# Designing a minibinder against phosphoserine phosphatase

The target is an archaeal phosphoserine phosphatase.

Target sequence: MSEISDSIEQDLRSLDEILKELNKEAANHKAERDRFHQQADVLAEKRDKLQSKARKLSDEARALKAQRDDYNLTASEMRQKRDEWNNKAKTMRERGGLGDINGAKQMADTYHQKMVKANTSGQLVHEKMHMLFDEADKLRQEAQVCHEQYLDCKKAADLEHEKYIQVVKRINSVKDNLPD

Starting binder sequence: MSSLSRKYSAWDQVRDLGVDLYEEGAEGSDADWQRGADLYAKARRILARIFAADEDDEDLLEALVQDFEGAAA

Backbone model:
């Protein structure tokens, strides 16, 4: 009776030591999982800030569209007026030089210069839009790197969670073998 | 519409679609994000070609827009 009682008591102490070790292991896996979750949250926040900045730059580029298109419309109108004056000069020459051919050519040149100026201004606005898009693109590439790191942290957290669950199953199995 | 306006319109279409696809992918699953990022990378390459293209080459500009729209479908 006492030898059996001593054997049972030793087994309970051994099971208690096993449970303490398993509980420590479970706590470590939970802590590592939570650390990876926190790191993933920081990376997600950084990624989202980069995307927000990139969106603002793209919106700025879109806002310049009206100014660019206004210059292009002006250039189209000046081209039409230039072509009208060139046609007047052509008609004057076909009618034996009657009329002020040099005056018509001067008007055509005036509108041509206005057309070139408007086209140049529109091109400069478009180049600014392009620069804003390129800056936004750089931020989107940085956001992609943050997202890839975020995914790595999620995978690491999932792995630690699986390890935690397996240790909890062992704890429960040991507890099921304990006497009432 | 002037030849320069057609070039700018092609650029706008690809840029807007590329940015929209990127942002839509970023709101979705991890696979959606990867697809959106890949389409955005293609948009960037096509935008560079549109920027370099001769504004008078309407067939090239249209082909570049259709190439991206086809990939995005």
């Amino acid at each position: 009776m006492s030898e059996i009682s001593d054997s049972i008591e030793q087994d309970l102490r051994s099971l208690d030591e096993i449970l303490k070790e398993l509980n420590k292991e479970a706590a470590n896996h939970k802590a590592e999982r939570d650390r990876f979750h926190q790191q993933a949250d920081v990376l997600a926040e950084k990624r989202d800030k980069l995307q927000s900045k990139a969106r603002k730059l793209s919106d700025e580029a879109r806002a310049l569209k009206a100014q660019r298109d206004d210059y292009n419309l002006t250039a189209s109108e000046m081209r039409q007026k230039r072509d009208e004056w060139n046609n007047k000069a052509k008609t004057m020459r076909e009618r034996g030089g009657l009329g002020d051919i040099n005056g018509a050519k001067q008007m055509a040149d005036t509108y041509h210069q206005k057309m070139v100026k408007a086209n140049t201004s529109g091109q400069l606005v478009h180049e600014k839009m392009h620069m804003l898009f390129d800056e936004a693109d750089k931020l989107r590439q940085e956001a992609q790197v943050c997202h890839e790191q975020y995914l790595d942290c999620k995978k690491a957290a999932d792995l630690e969670h699986e390890k935690y669950i397996q240790v909890v199953k062992r704890i429960n199995s040991v507890k099921d073998n304990l006497p009432d | 519409m002037s030849s320069l306006s057609r070039k700018y319109s092609a650029w706008d279409q690809v840029r807007d679609l590329g940015v929209d696809l990127y942002e839509e992918g970023a709101e979705g699953s991890d696979a959606d994000w990867q697809r959106g990022a890949d389409l955005y990378a293609k948009a960037r390459r096509i935008l560079a070609r549109i920027f370099a293209a001769d504004e008078d080459d309407e067939d090239l500009l249209e082909a570049l827009v259709q190439d991206f729209e086809g990939a995005a479908a």

All structures and binding changes here are computed predictions, not laboratory measurements.

1. Q: With the starting binder as the template, should R15L + V19Q + E23P + W33Q be considered a gain-of-binding design? A: No, it is predicted to lose a great deal of binding. In the template, binder R15 and V19 lie against target F133, binder E23 forms salt bridges with target R55 and R140, and binder W33 rests on target R47, Q51, Q144 and H147. The new design cannot be placed reliably. Lost packing, lost charge pairing and a proline in the first helix could all contribute.

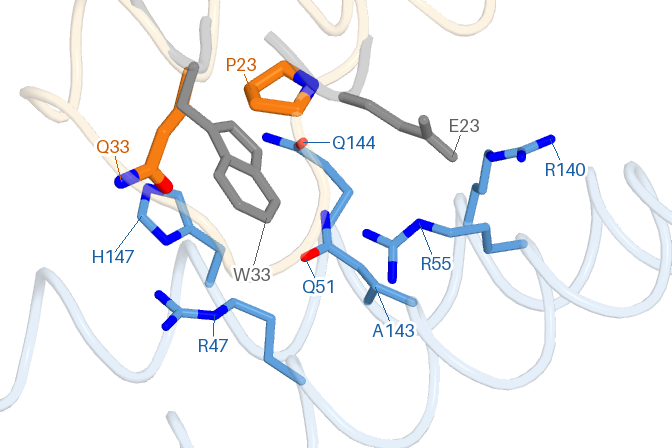
W33Q and E23P overlaid on the template's pose near target R47, R55, R140 and H147, with old side chains gray, new ones orange and target residues blue. Only one of the repeated predictions is pictured each time, with dashes for its possible hydrogen bonds; the text counts only contacts that most of the models share.

2. Q: Can L4R be regarded as beneficial for engaging the target? A: Yes, it is predicted to be beneficial, and this design becomes the template. Binder L4, early in the first helix, has no lasting contact, whereas the longer, polar arginine grazes target N119 and Q123. Binder V19 and A26 gain packing against target R62 and Q51, respectively, while binder Y22 loses its hydrogen bond to that glutamine. These small shifts only partly explain the gain.

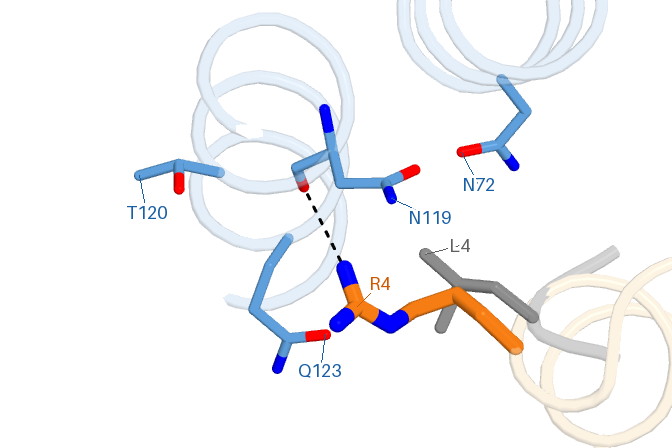
L4R beside target N72, N119, T120 and Q123.

3. Q: Is R4S + S5D + V19R + W33Q likely to make the binder stickier? A: No, it is predicted to be far less sticky. No credible bound arrangement emerges. Binder V19 had packed against target R62 and F133, where an arginine may be crowded and repelled, and glutamine lacks the broad ring that binder W33 laid on target R47, A143 and H147. Binder R4 and S5 had little or no contact, but the effects cannot be separated.

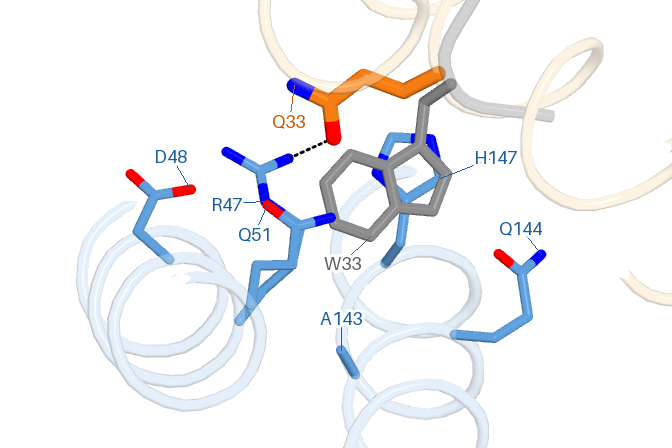
W33Q among target R47, Q51, A143, Q144 and H147.

4. Q: True or false: relative to the template, A26S would favor binding. A: False; predicted binding is about the same, and the substitution is not kept. Binder A26 packs against target Q51, which serine only brushes. Binder W33 gains a hydrogen bond to target Q144 while binder D30 loses packing against target H147, perhaps an even trade.

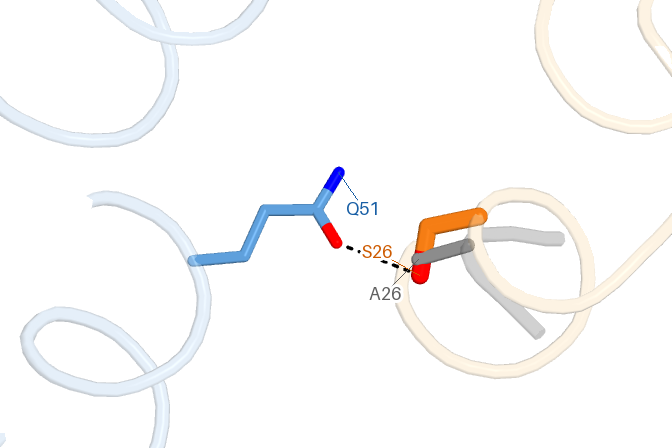
A26S beside target Q51.

5. Q: Which bin suits D20P: stronger binder, weaker binder or no change? A: Weaker binder, by a wide predicted margin. Binder D20 forms a salt bridge with target R62, and with proline the complex is no longer modelled with confidence. Proline removes both the negative charge and a backbone hydrogen bond within the first helix, so either loss could be responsible.

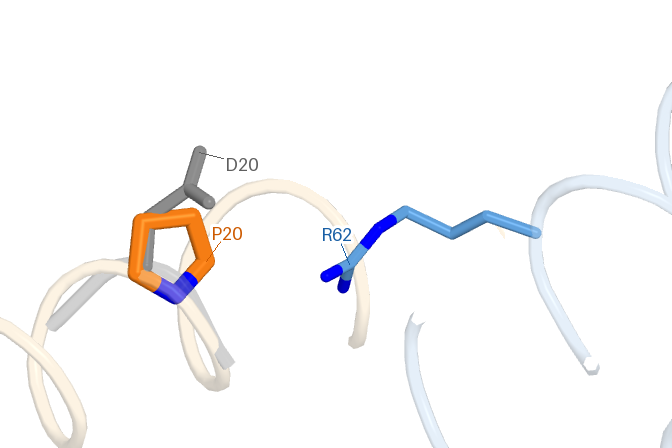
D20P beside target R62.

6. Q: Which better describes V65L: a stronger binder than the template, or a weaker one? A: Neither; it is predicted to bind about equally, so the template stays. Binder position 65 lies in the third helix, where neither side chain holds a target contact. Binder Y8 loses packing against target R68 and H126, and binder W11 against the same histidine, at no evident cost.

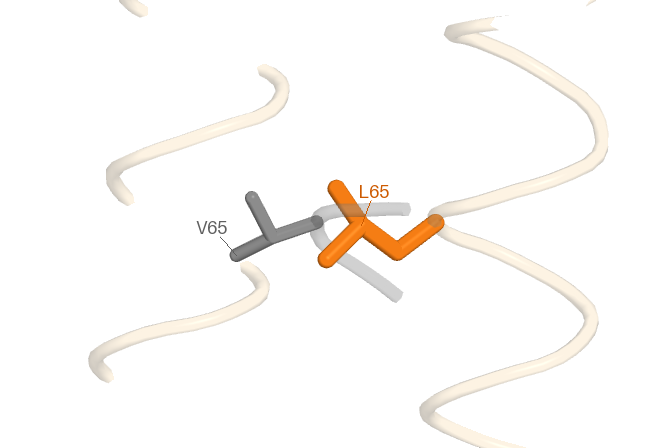
V65L, with no target residue close enough to be drawn.

7. Q: Should D12L + D16Y + D30I + W33T count as a gain-of-binding design? A: No, a large loss of binding is predicted. Binder D12, D16 and D30 had formed salt bridges with target R68, R62 and K154, respectively. Their uncharged replacements cannot pair with these basic residues, and threonine offers much less surface than binder W33. Together, these losses may explain why the design finds no dependable position on the target.

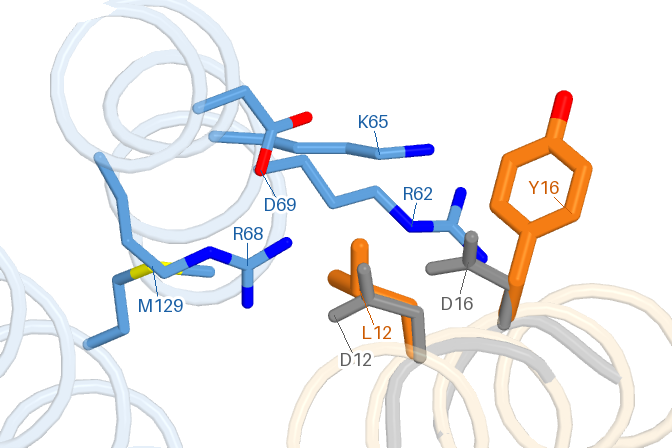
D16Y and D12L overlaid on the template's pose near target R62, K65 and R68.

8. Q: Can R4K + D12E + W33L + R44D be regarded as helpful for engaging the target? A: No, it is predicted to be highly detrimental. Its placement is too uncertain to assign contacts. R4K and D12E preserve charge, but R44D turns the salt-bridge partner of target D137 into a like charge, and W33L removes the ring lying against target R47 and H147. The latter two are plausible causes, though neither is tested alone.

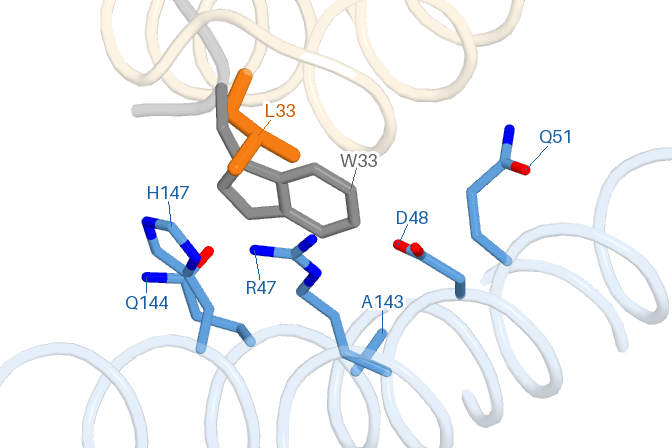
W33L overlaid on the template's pose near target R47, Q51, Q144 and H147.

9. Q: Is F51P likely to make the binder stickier toward the target? A: No, stickiness is predicted to be roughly unchanged, and the template is retained. Binder F51, in the second helix, leans on target H130, while proline makes no stable contact. Binder W11, V19 and Y40 also shed some packing. The phenylalanine seems dispensable, although the contacts do not explain why these losses cost so little.

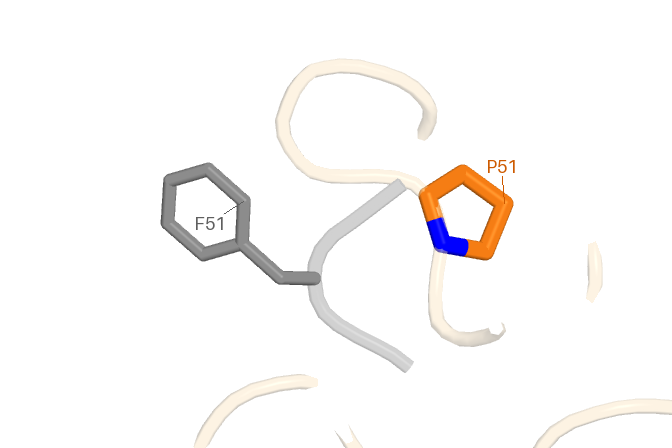
F51P, with the old binder overlaid on the new pose and no target residue near enough to be drawn.

10. Q: True or false: Y40V would improve on the template's binding. A: False; it is predicted to disfavor binding strongly. Binder Y40, in the second helix, both packs against and hydrogen bonds to target D137 and R140. With valine, no trustworthy complex is obtained. This single substitution suggests that tyrosine's reach, ring or hydroxyl is central, though valine's poorer fit to a helix may also matter.

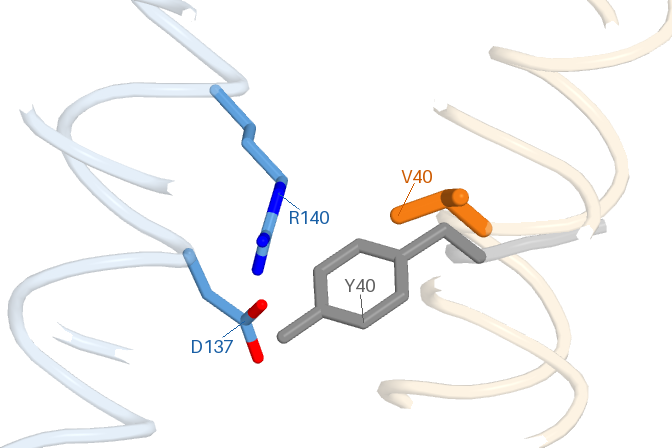
Y40V beside target D137 and R140.

11. Q: Does Y8F + V19H + Y22Q + W33T belong under stronger binder, weaker binder or no change? A: Weaker binder, and the predicted drop is large. In the template, binder Y8 lies against target R68, N72 and H126, binder V19 against target R62 and F133, and binder Y22 against target Q51 and R140. The new design has no well-defined binding mode. Losing the rings of binder Y22 and W33 may matter, but no substitution can be singled out.

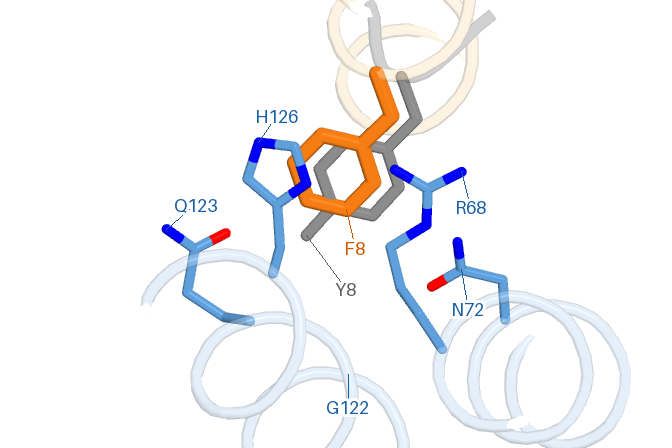
Y8F among target R68, N72, Q123 and H126.

12. Q: Is Y8F alone better described as a stronger or a weaker binder than the template? A: A stronger binder, by prediction, and it becomes the template. Phenylalanine keeps the packing against target R68, N72 and H126 but gives up a hydrogen bond to target Q123, suggesting that the ring is the useful part. Binder S5, Y22 and W33 gain hydrogen bonds to target N72, Q51 and Q144, respectively, while some packing is lost elsewhere. The drop in design 11 thus probably stems from its other substitutions.

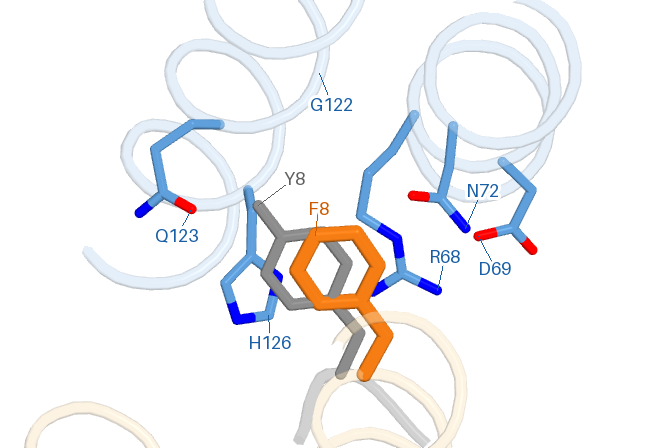
Y8F among target R68, D69, N72, Q123 and H126.

13. Q: Should R4Y + D12W + E23Q + D30Y be considered a gain-of-binding design? A: No, computed binding falls steeply. Binder R4 had hydrogen bonded to the backbone of target N119, and the three acids had made salt bridges with target R68, R55, R140 and K154. The design now settles into no convincing position. As in design 7, stripping away acids that face basic residues is a likely cause, and the bulky rings may add crowding.

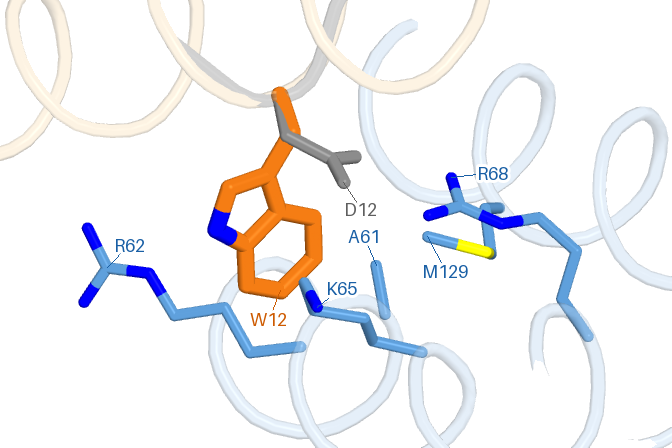
D12W overlaid on the template's pose near target R62, K65, R68 and M129.

14. Q: Can E23I be regarded as beneficial for target engagement? A: No, it is predicted to be detrimental. Isoleucine still packs against target R55 but cannot make the glutamate's salt bridges with target R55 and R140. New bridges from binder R15 to target D137 and from binder E27 to target R55 apparently fail to compensate. Packing alone seems insufficient here.

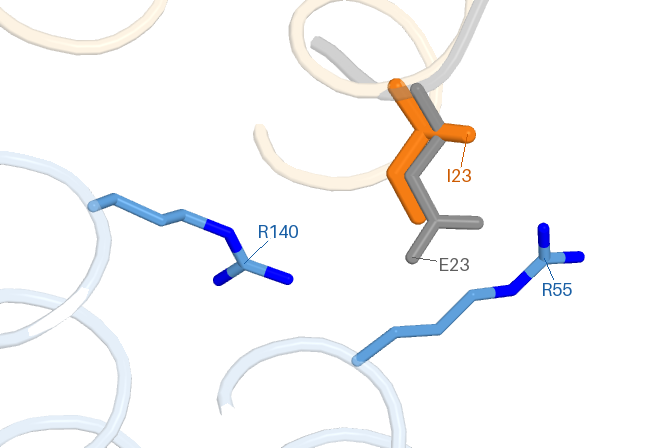
E23I beside target R55 and R140.

15. Q: Is E23D + D30G + A48L + F51E likely to give a stickier binder? A: No, it is expected to be less sticky. Binder D23 keeps both salt bridges but, being shorter, loses packing against target R55. Binder G30 gives up target L151 and K154, and binder L48 loses a faint contact with target H130. Binder E51 hydrogen bonds to that histidine but leaves target H126 and E127. Reduced packing and a helix-loosening glycine could each contribute.

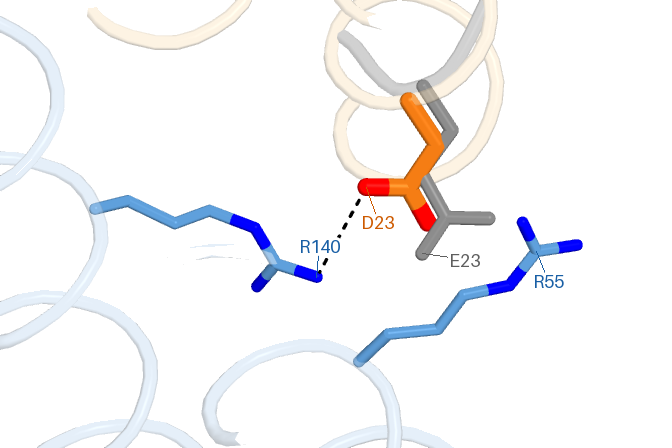
E23D beside target R55 and R140.

16. Q: True or false: relative to the template, Q13L + A37S + L47A + A48D would favor binding. A: True, according to the prediction, and all four enter the template. Binder A37 only skimmed target Q144, whereas serine's hydroxyl hydrogen bonds to it. Binder position 13 has no steady contact either way, positions 47 and 48 lose marginal contact with target H130, and binder D48 sits near the like-charged target D134. Binder R15 leaves target R62 and pairs with target D137, but it also does so in designs 14 and 15. The serine may help, though no design isolates it.

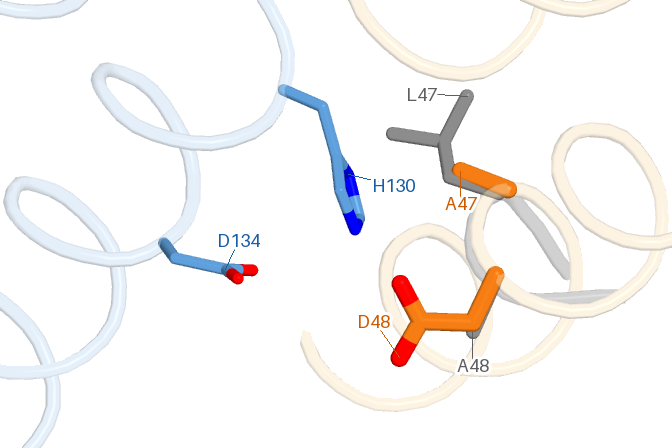
A48D and L47A beside target H130 and D134.

17. Q: Into which bin does V19Y fall: stronger binder, weaker binder or no change? A: Weaker binder, as modelled. Binder V19 fits against target R62 and F133. Tyrosine reaches target R55, S58, R62 and R140 and hydrogen bonds to target D59, but no longer meets F133. Binder D16 also loses a backbone hydrogen bond to target R62. A compact nonpolar fit may be worth more here than wider contact.

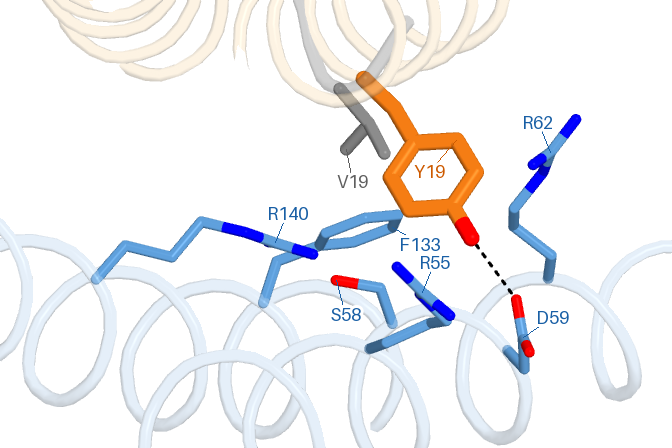
V19Y among target R55, S58, D59, R62, F133 and R140.

The best design overall is design 16, which carries L4R + Y8F + Q13L + A37S + L47A + A48D. It is predicted to bind far better than the starting binder, with a confidently modelled interface.

Final binder sequence: MSSRSRKFSAWDLVRDLGVDLYEEGAEGSDADWQRGSDLYAKARRIADRIFAADEDDEDLLEALVQDFEGAAA

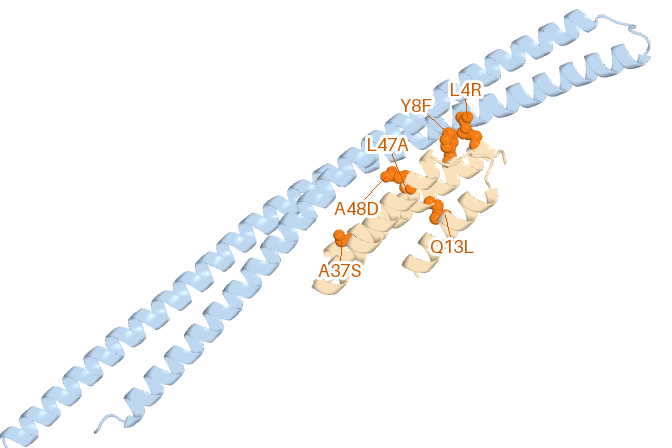
The whole final complex, with the target pale blue, the binder pale orange and side chains that differ from the start as orange spheres.

Against this target, the predictions favor a binder whose first two helices present acids and aromatic rings. Binder D12, D16, D20 and E23 pair with target R68, R62, R55 and R140. Single substitutions support glutamate at binder position 23, tyrosine at 40 against target D137 and R140, compact valine at 19 against target F133, phenylalanine at 8 and arginine at 4. Binder W11, Y22 and W33 supply further ring packing. Every design that replaces W33 fares far worse, though always alongside other substitutions. Serine at binder position 37, facing target Q144, is favored only as part of a group.

The predictions disfavor neutralizing the binder's interface acids, putting proline at position 20, enlarging V19 to tyrosine and shrinking Y40 to valine. With less certainty, they also argue against an acid at binder position 44, opposite target D137. The substitutions tried alone at binder positions 26, 51 and 65 make little predicted difference.